The surface that the nanobody covered on this bacterial acylphosphatase consisted mainly of a helix, a neighbouring strand and the loop joining them. All structures and binding effects described here were computed, and none was measured.

Target sequence: MKVHWKITLLGKVQGVWFRKSTQHEARKLGLTGFVKNEKDGSVYIEVEGEEAAVSEFVAWCSHGPDLASVKNVSMTKSDLEGFNSFVIA

Starting nanobody: QWQLVESGGGLVQAGGSLRLSCTASGFPLVIIAWGWYRQTAGNEREWVAWISPGGNANYADSVKGRFTISRDNAKNTVYLQMNSLKPEDTAVYYCAAIAEDEETGIGYRYWGQGTPVTVSS

This is the structural model for those sequences.
Amino acid sequence: MKVHWKITLLGKVQGVWFRKSTQHEARKLGLTGFVKNEKDGSVYIEVEGEEAAVSEFVAWCSHGPDLASVKNVSMTKSDLEGFNSFVIA
Amino acid sequence: QWQLVESGGGLVQAGGSLRLSCTASGFPLVIIAWGWYRQTAGNEREWVAWISPGGNANYADSVKGRFTISRDNAKNTVYLQMNSLKPEDTAVYYCAAIAEDEETGIGYRYWGQGTPVTVSS
């Protein structure tokens, strides 16, 4: 069963290779969507794919790469968009 | 309203073992991922381990081979078995869960209150 999550991460999440690491993890798990830095200093992700793989991805995002410090995780389930790849936006 | 309650912390000698437990209550939240962090004085919380709903476990490099995370879905509980403990494992250990309210589709990461672990030399 496929799911779609919109995820917002707050903390020390920009300037720490978060977006590149996220793309790598998503592709490793066969997931699609995008990751971007927001002006308020947060990282925003939309991820889509099989529920088990998305759960693994969400767990990874909550800690991120070694230099990151994720202080807050919030997310909202939404309808499938049909992304074809995982890109840095 | 749901909560995470940790137990099992305490004082142990280096080389010893300790088993931490964390029980989730307050339905109808669906737990997406469960794990443990730890925090020493003056530092940020450090990720220790996560376990997925399917039982896949992942560990920080500093604890691989010594710590084991597991879950018991019937008891709504996650465990952290800590073996071969070292003085540098001394920290407050926090249970964490990413959970969703199925009715609203909104999810967050939730924290427990923390359980102190002291490893003496």
């Amino acid at each position: 069963m496929k799911v779609h999550w919109k995820i917002t991460l707050l903390g020390k999440v920009q300037g720490v290779w978060f977006r590149k690491s996220t793309q790598h993890e998503a592709r490793k798990l066969g997931l699609t969507g995008f990751v971007k830095n927001e002006k308020d200093g947060s990282v925003y992700i939309e991820v889509e794919g099989e529920e088990a793989a998305v759960s693994e991805f969400v767990a990874w995002c909550s800690h991120g790469p070694d230099l990151a410090s994720v202080k807050n995780v919030s997310m909202t389930k939404s309808d499938l968009e049909g992304f074809n790849s995982f890109v840095i936006a | 309203q749901w909560q995470l309650v940790e137990s099992g912390g305490g004082l142990v000698q280096a080389g010893g073992s300790l088993r931490l437990s964390c029980t989730a209550s307050g339905f109808p939240l669906v737990i997406i991922a469960w794990g443990w962090y730890r925090q020493t004085a003056g530092n940020e919380r450090e990720w220790v381990a996560w376990i997925s709903p399917g039982g896949n476990a992942n560990y920080a490099d500093s604890v691989k081979g010594r710590f084991t995370i597991s879950r018991d879905n019937a008891k709504n509980t996650v465990y952290l078995q800590m073996n071969s403990l070292k003085p540098e494992d001394t920290a407050v250990y926090y249970c964490a869960a990413i959970a969703e309210d199925e009715e609203t589709g909104i999810g967050y990461r939730y924290w427990g209150q923390g359980t102190p672990v002291t490893v003496s030399s």

Residues were numbered sequentially along each chain, without an antibody numbering scheme. In the starting model, the binder's CDR1, CDR2 and nearby framework faced the target helix from S55 to H63, while CDR3 ran alongside the target strand, making backbone hydrogen bonds to V73, M75 and K77. Each mutant of the binder was built from and compared with the working design, the best sequence up to that point.

The first mutant, G107E+R109S, altered CDR3. G107 had paired with the backbone of target M75. R109 had paired with and rested against target V73, and had hydrogen-bonded to the backbone of target S62 and V70. Predicted binding was far weaker, and the mutant could not be placed reliably. The strand pairing may have been disturbed, but neither mutation could be singled out.

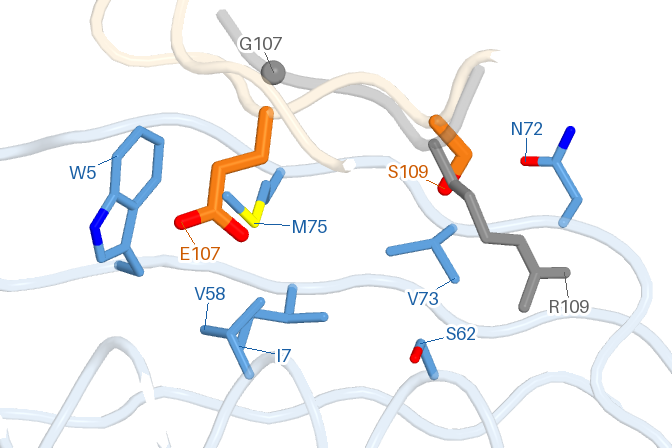
G107E+R109S laid onto the earlier pose near target S62, V73 and M75, with old side chains gray, new ones orange and target residues blue. In every panel, a dashed line is a polar contact in that particular model; the text follows the consensus of the predictions, so the two can differ.

R109V changed only the arginine that reached target S62, V70 and V73. This mutant ranked far lower, with no dependable binding geometry. Valine is short and branches at its beta carbon, next to the backbone, a shape that may have fitted poorly where a long, flexible chain had lain.

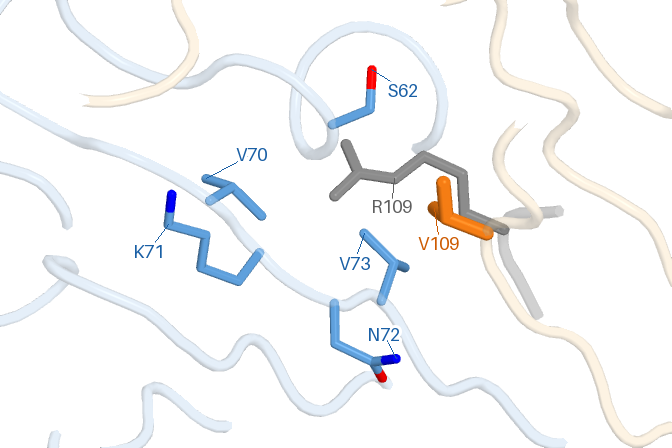
R109V beside target S62 and V70 to V73.

Y108I replaced the CDR3 tyrosine that lay against target S74. The modelled interaction became much weaker, and no convincing complex emerged. Because this position sat between two residues paired with the target backbone, a beta-branched side chain may have been awkward to accommodate.

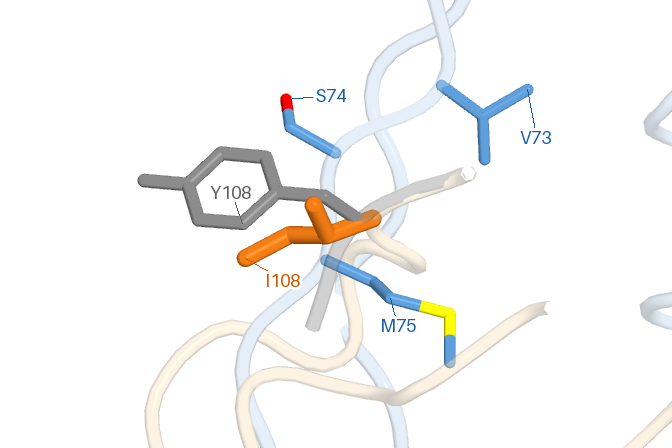
Y108I laid onto the earlier pose, with target V73, S74 and M75.

R109Y put an aromatic ring in place of the arginine bonded to target S62, V70 and V73. It was expected to reduce affinity. Tyrosine kept the bonds to target S62 and V73 and added packing on target residues including K71 and N72, but lost the V70 bond. The rigid ring probably adapted less well to the site, despite touching more of it.

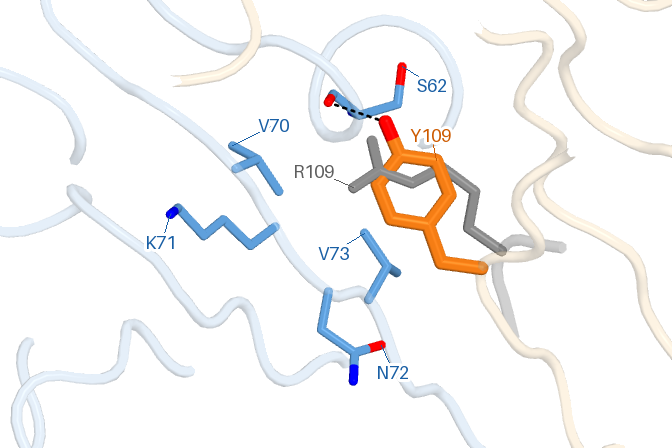
R109Y among target S62, K71, N72 and V73.

G107S added a small side chain to the glycine paired with target M75. The mutation was predicted to be severely damaging, and the binder's placement became uncertain. A likely explanation was that the close approach of the two backbones required either glycine's small size or its conformational freedom.

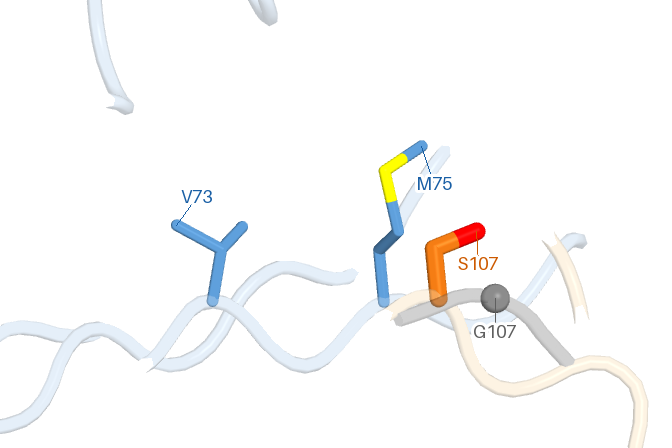
G107S next to target V73 and M75.

Y108W enlarged the aromatic residue resting on target S74. Predicted binding was essentially unchanged, and the mutation was not retained. Tryptophan lay against the same serine, suggesting that the larger ring found little more to engage. Elsewhere, binder S52 lost its hydrogen bond to target E56.

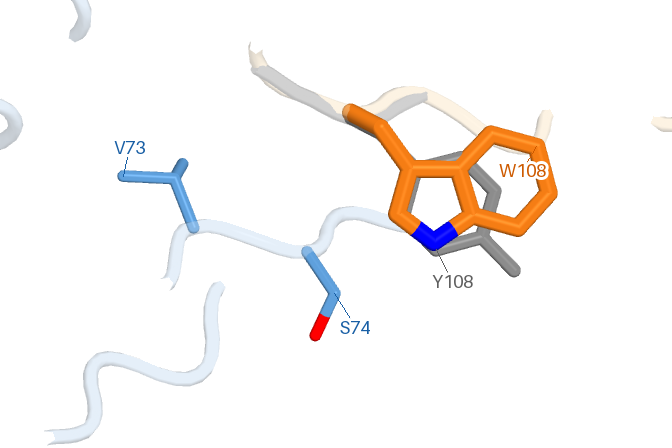
Y108W with target V73 and S74.

I106P+R109S changed a CDR3 isoleucine that only grazed target M75 and T76, together with the arginine spanning target S62, V70 and V73. The pair ranked lower. Proline brushed target M75, while serine contacted target N72 and bonded to V73 without reaching S62 or V70. Target K77 lost both its salt bridge to binder E100 and its backbone bond to binder G105. Proline may have reshaped the loop, although its effect was not isolated.

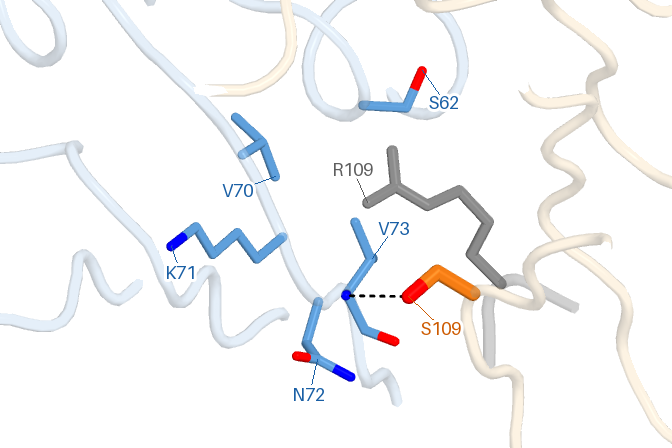
R109S near target S62, V70, N72 and V73.

W50V+Y108N involved both halves of the interface. In CDR2, W50 had packed against target A59 and hydrogen-bonded to its backbone and to target S62, while Y108 had leaned on target S74. Predicted binding was far stronger, and this mutant became the working design. Valine kept the A59 packing, asparagine only skimmed target V73 and S74, and binder D61 came near the like-charged target D66. These contacts did not explain the gain. Removing bulk may have let the binder settle more comfortably, but either mutation could have been responsible.

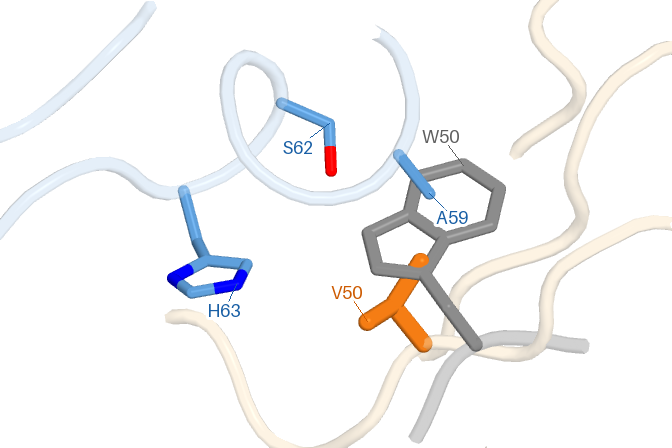
W50V facing target A59, S62 and H63.

V50W+R109M restored tryptophan where valine touched target A59, and replaced an arginine now bonded to the backbone of target S62, V70, K71 and V73. The mutant ranked about level with the working design and was set aside. Tryptophan made only glancing contact with the helix. Methionine lay against target N72 and V73 and kept the backbone pairing, and binder W111 gained a bond to the backbone of target K71. The mutations could have been individually neutral or could have offset each other.

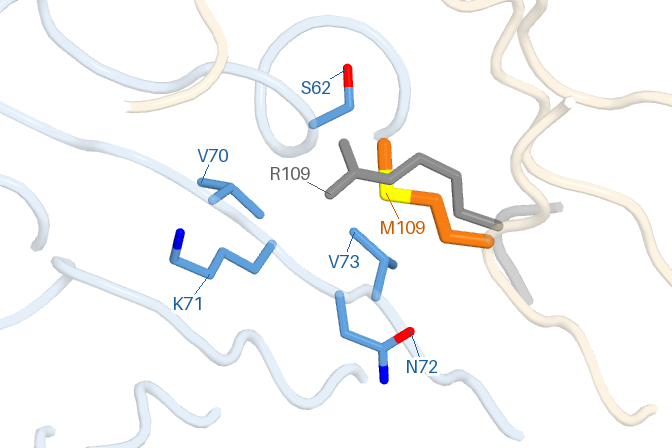
R109M alongside target S62 and V70 to V73.

I31P changed a CDR1 residue that had no consistent contact with the target. The modelled interaction weakened greatly, leaving no trustworthy arrangement of the complex. The effect was presumably indirect: proline restricts the backbone and lacks an amide hydrogen, so it may have distorted the loop carrying binder I32 and A33.

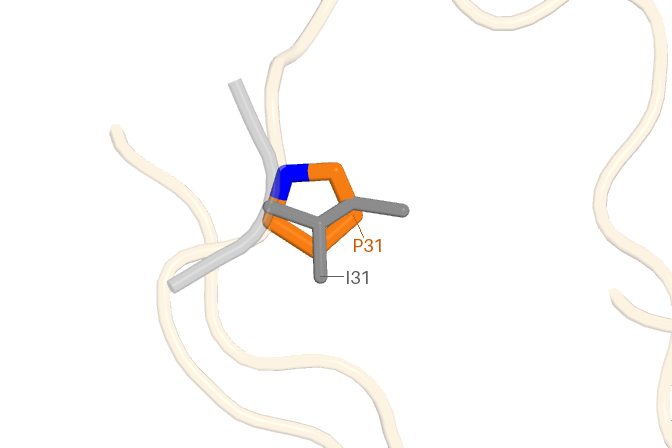
I31P, with no target residue close enough to be drawn.

I32V+N56S shortened two residues facing the helix. I32 in CDR1 had packed against target S55 and V58, and N56 in CDR2 had touched and hydrogen-bonded to target E56. The combination was expected to reduce affinity sharply. Valine still met target S55 and V58 and also reached M75, whereas serine scarcely touched target E56. The lost hydrogen bond, the smaller hydrophobic side chain or both may have mattered.

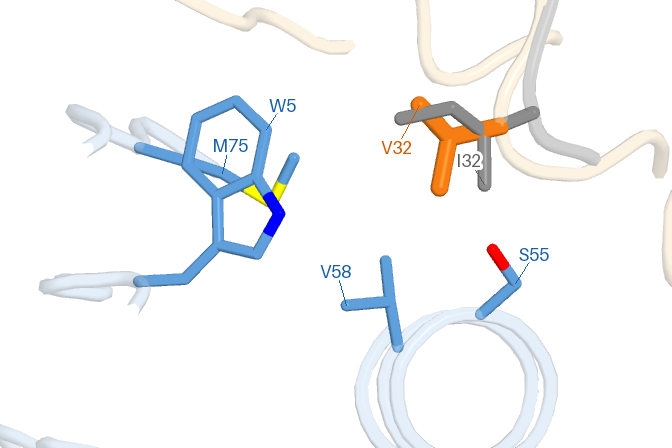
I32V among target W5, S55, V58 and M75.

I98V trimmed one carbon from a CDR3 residue in contact with target V58, S62 and M75. The modelled interaction got stronger, and the mutation joined the working design. Valine kept target V58 and M75 and exchanged S62 for V73, while binder W111 gained a bond to the backbone of target K71. The smaller side chain probably fitted better into this hydrophobic patch between helix and strand.

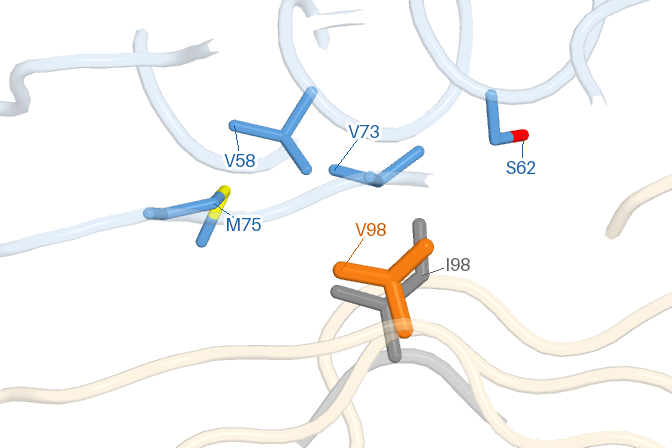
I98V with target V58, S62, V73 and M75.

I32N+N108Y introduced a polar residue where isoleucine met target S55 and V58, and returned tyrosine where asparagine skimmed target V73 and S74. This mutant ranked far lower. N32 retained only the V58 contact, Y108 rested on S74 again, and binder E100 no longer packed against target K77. An amide in largely nonpolar surroundings was a plausible cause, though the tyrosine could also have contributed.

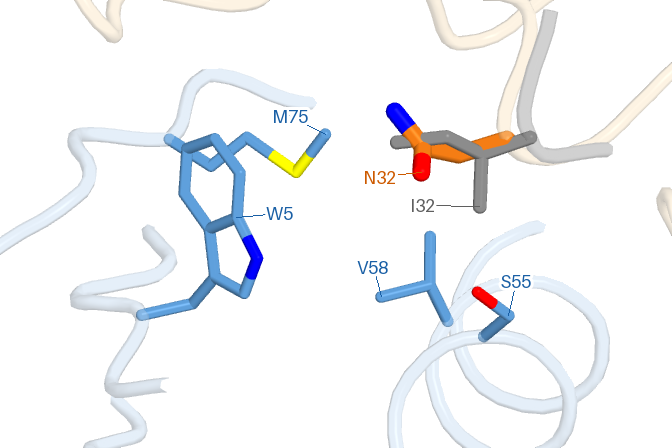
I32N near target W5, S55, V58 and M75.

I32L exchanged the isoleucine on target S55 and V58 for its isomer. It was predicted to be tolerated, without an advantage that warranted keeping it. Leucine shifted onto target M75, which binder V98 ceased to contact. The patch apparently accepted a hydrophobic side chain of this size in more than one arrangement.

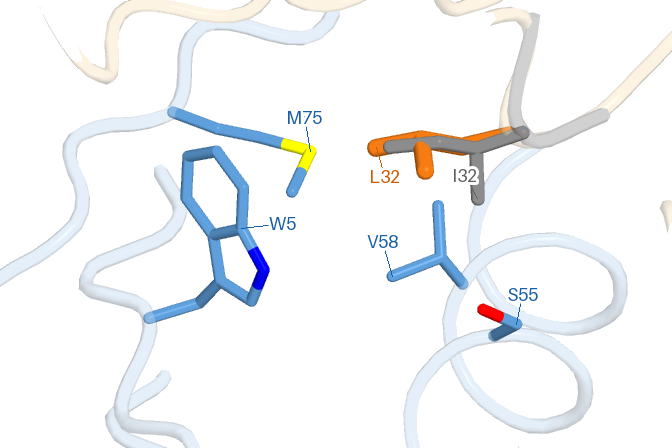
I32L with target W5, S55, V58 and M75.

R109M was then made alone, replacing an arginine that packed against target S62 and V73 and bonded to their backbones and that of target V70. Predicted binding was stronger, and the mutation was carried forward. Methionine preserved the V73 pairing and lay against target N72 and V73. Binder G54 gained a backbone bond to target E56, while binder N56 lost its packing there. Arginine's side-chain hydrogen bonds were thus dispensable. Set beside valine, tyrosine and serine, methionine suggested a preference for a long, flexible chain, perhaps best without a charge to desolvate.

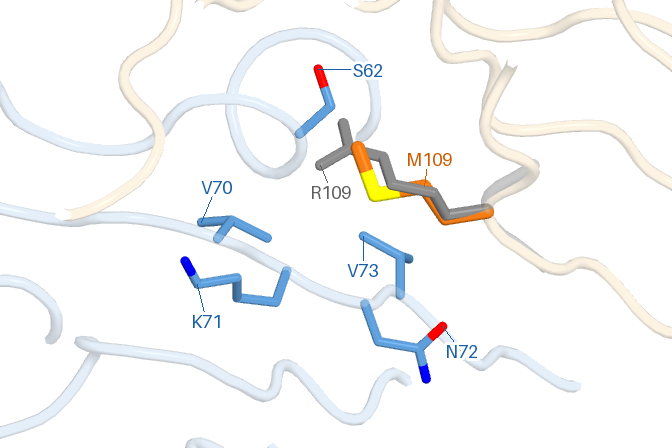
R109M beside target S62, V70, N72 and V73.

S52T added a methyl group to the CDR2 serine hydrogen-bonded to target E56. The ranking hardly moved, so serine stayed. Threonine kept the bond, and both it and binder N56 packed against that glutamate. These gains may have been balanced by losses, since binder R45, V50 and P53 gave up contacts with target S69, H63 and S55, respectively.

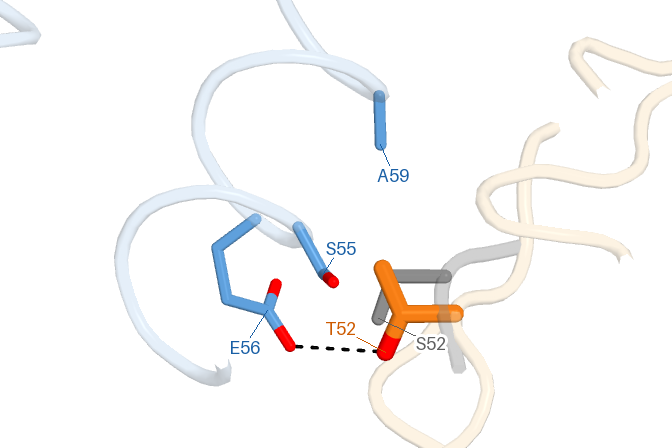
S52T facing target S55, E56 and A59.

G105Q gave a side chain to the CDR3 glycine paired with target K77. No appreciable change in affinity was expected, and the working design stood. Glutamine maintained the backbone bond and added packing against the lysine. Unlike binder G107, this glycine seemed to have room beside it for a side chain.

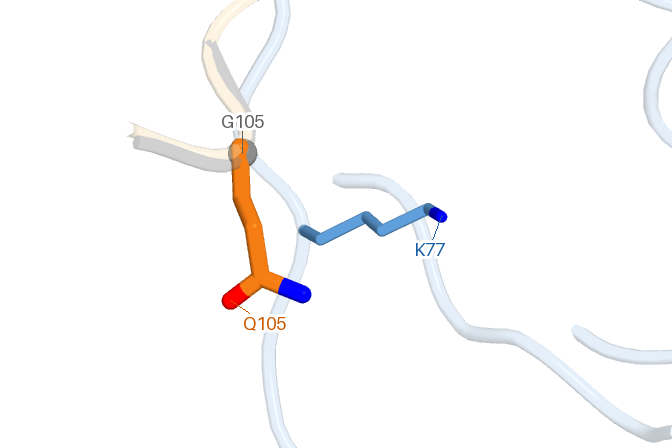
G105Q next to target K77.

N56H replaced the binder asparagine that hydrogen-bonded to target E56. The modelled interaction remained about as strong, and histidine was not adopted. It bonded to the same glutamate and also lay against it, so one hydrogen-bond donor had probably just stood in for another.

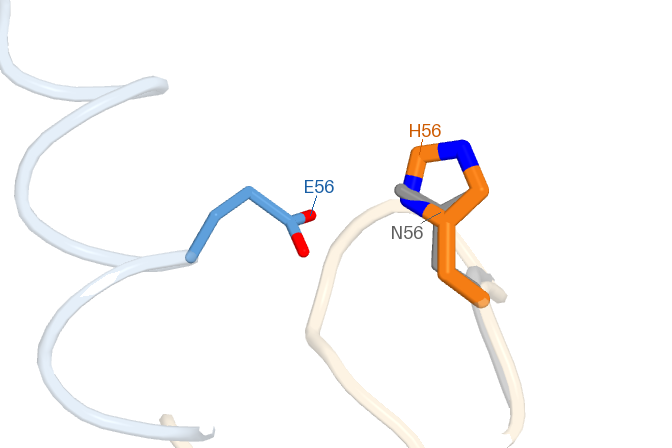
N56H with target E56.

N108L placed a hydrophobic residue where asparagine lightly touched target V73 and S74. It was predicted to be neutral, and asparagine remained. Leucine packed against target S74, a contact that appeared to add little. Its contrast with isoleucine was consistent with a penalty for beta branching, although the two were tested in different backgrounds.

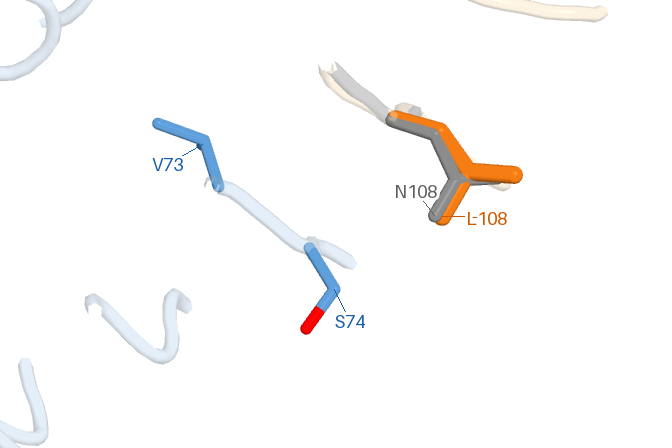
N108L near target V73 and S74.

The best design overall was W50V+I98V+Y108N+R109M, whose predicted binding was far stronger than that of the starting nanobody and whose interface was modelled with confidence.

Final sequence: QWQLVESGGGLVQAGGSLRLSCTASGFPLVIIAWGWYRQTAGNEREWVAVISPGGNANYADSVKGRFTISRDNAKNTVYLQMNSLKPEDTAVYYCAAVAEDEETGIGNMYWGQGTPVTVSS

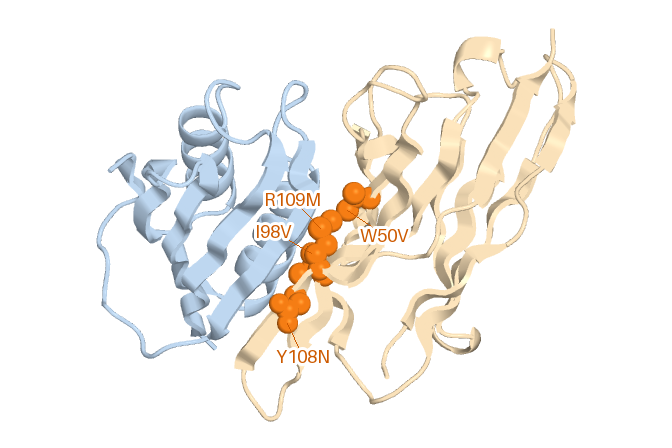
The final complex, with the target pale blue, the binder pale orange and the side chains that differ from the start as orange spheres.

Along the target strand, the predictions favored a CDR3 paired through the backbone of binder positions 105, 107 and 109 with target K77, M75 and V73. They favored glycine at 107 and flexible, nonpolar methionine at 109, whereas 105 also accepted glutamine and 108 did equally well with asparagine or leucine. Binder E100 supplied a salt bridge to target K77. The hydrophobic patch around target V58 and M75 was best served by valine at binder position 98 and isoleucine or leucine at 32.

Along the helix, the preferred design set binder V50 against target A59 and H63, although that valine's benefit was seen only together with Y108N. It offered target E56 hydrogen-bond donors from binder position 52, as serine or threonine, and 56, as asparagine or histidine. In the binder, the predictions argued against proline at 31, a side chain at 107, isoleucine at 108, and valine or tyrosine at 109. Less certainly, because they were tested only in pairs, they also disfavored smaller or polar residues at 32, serine at 56 or 109, and proline at 106. Overall, they favored intact backbone pairing and side chains of suitable shape over added bulk or extra contacts.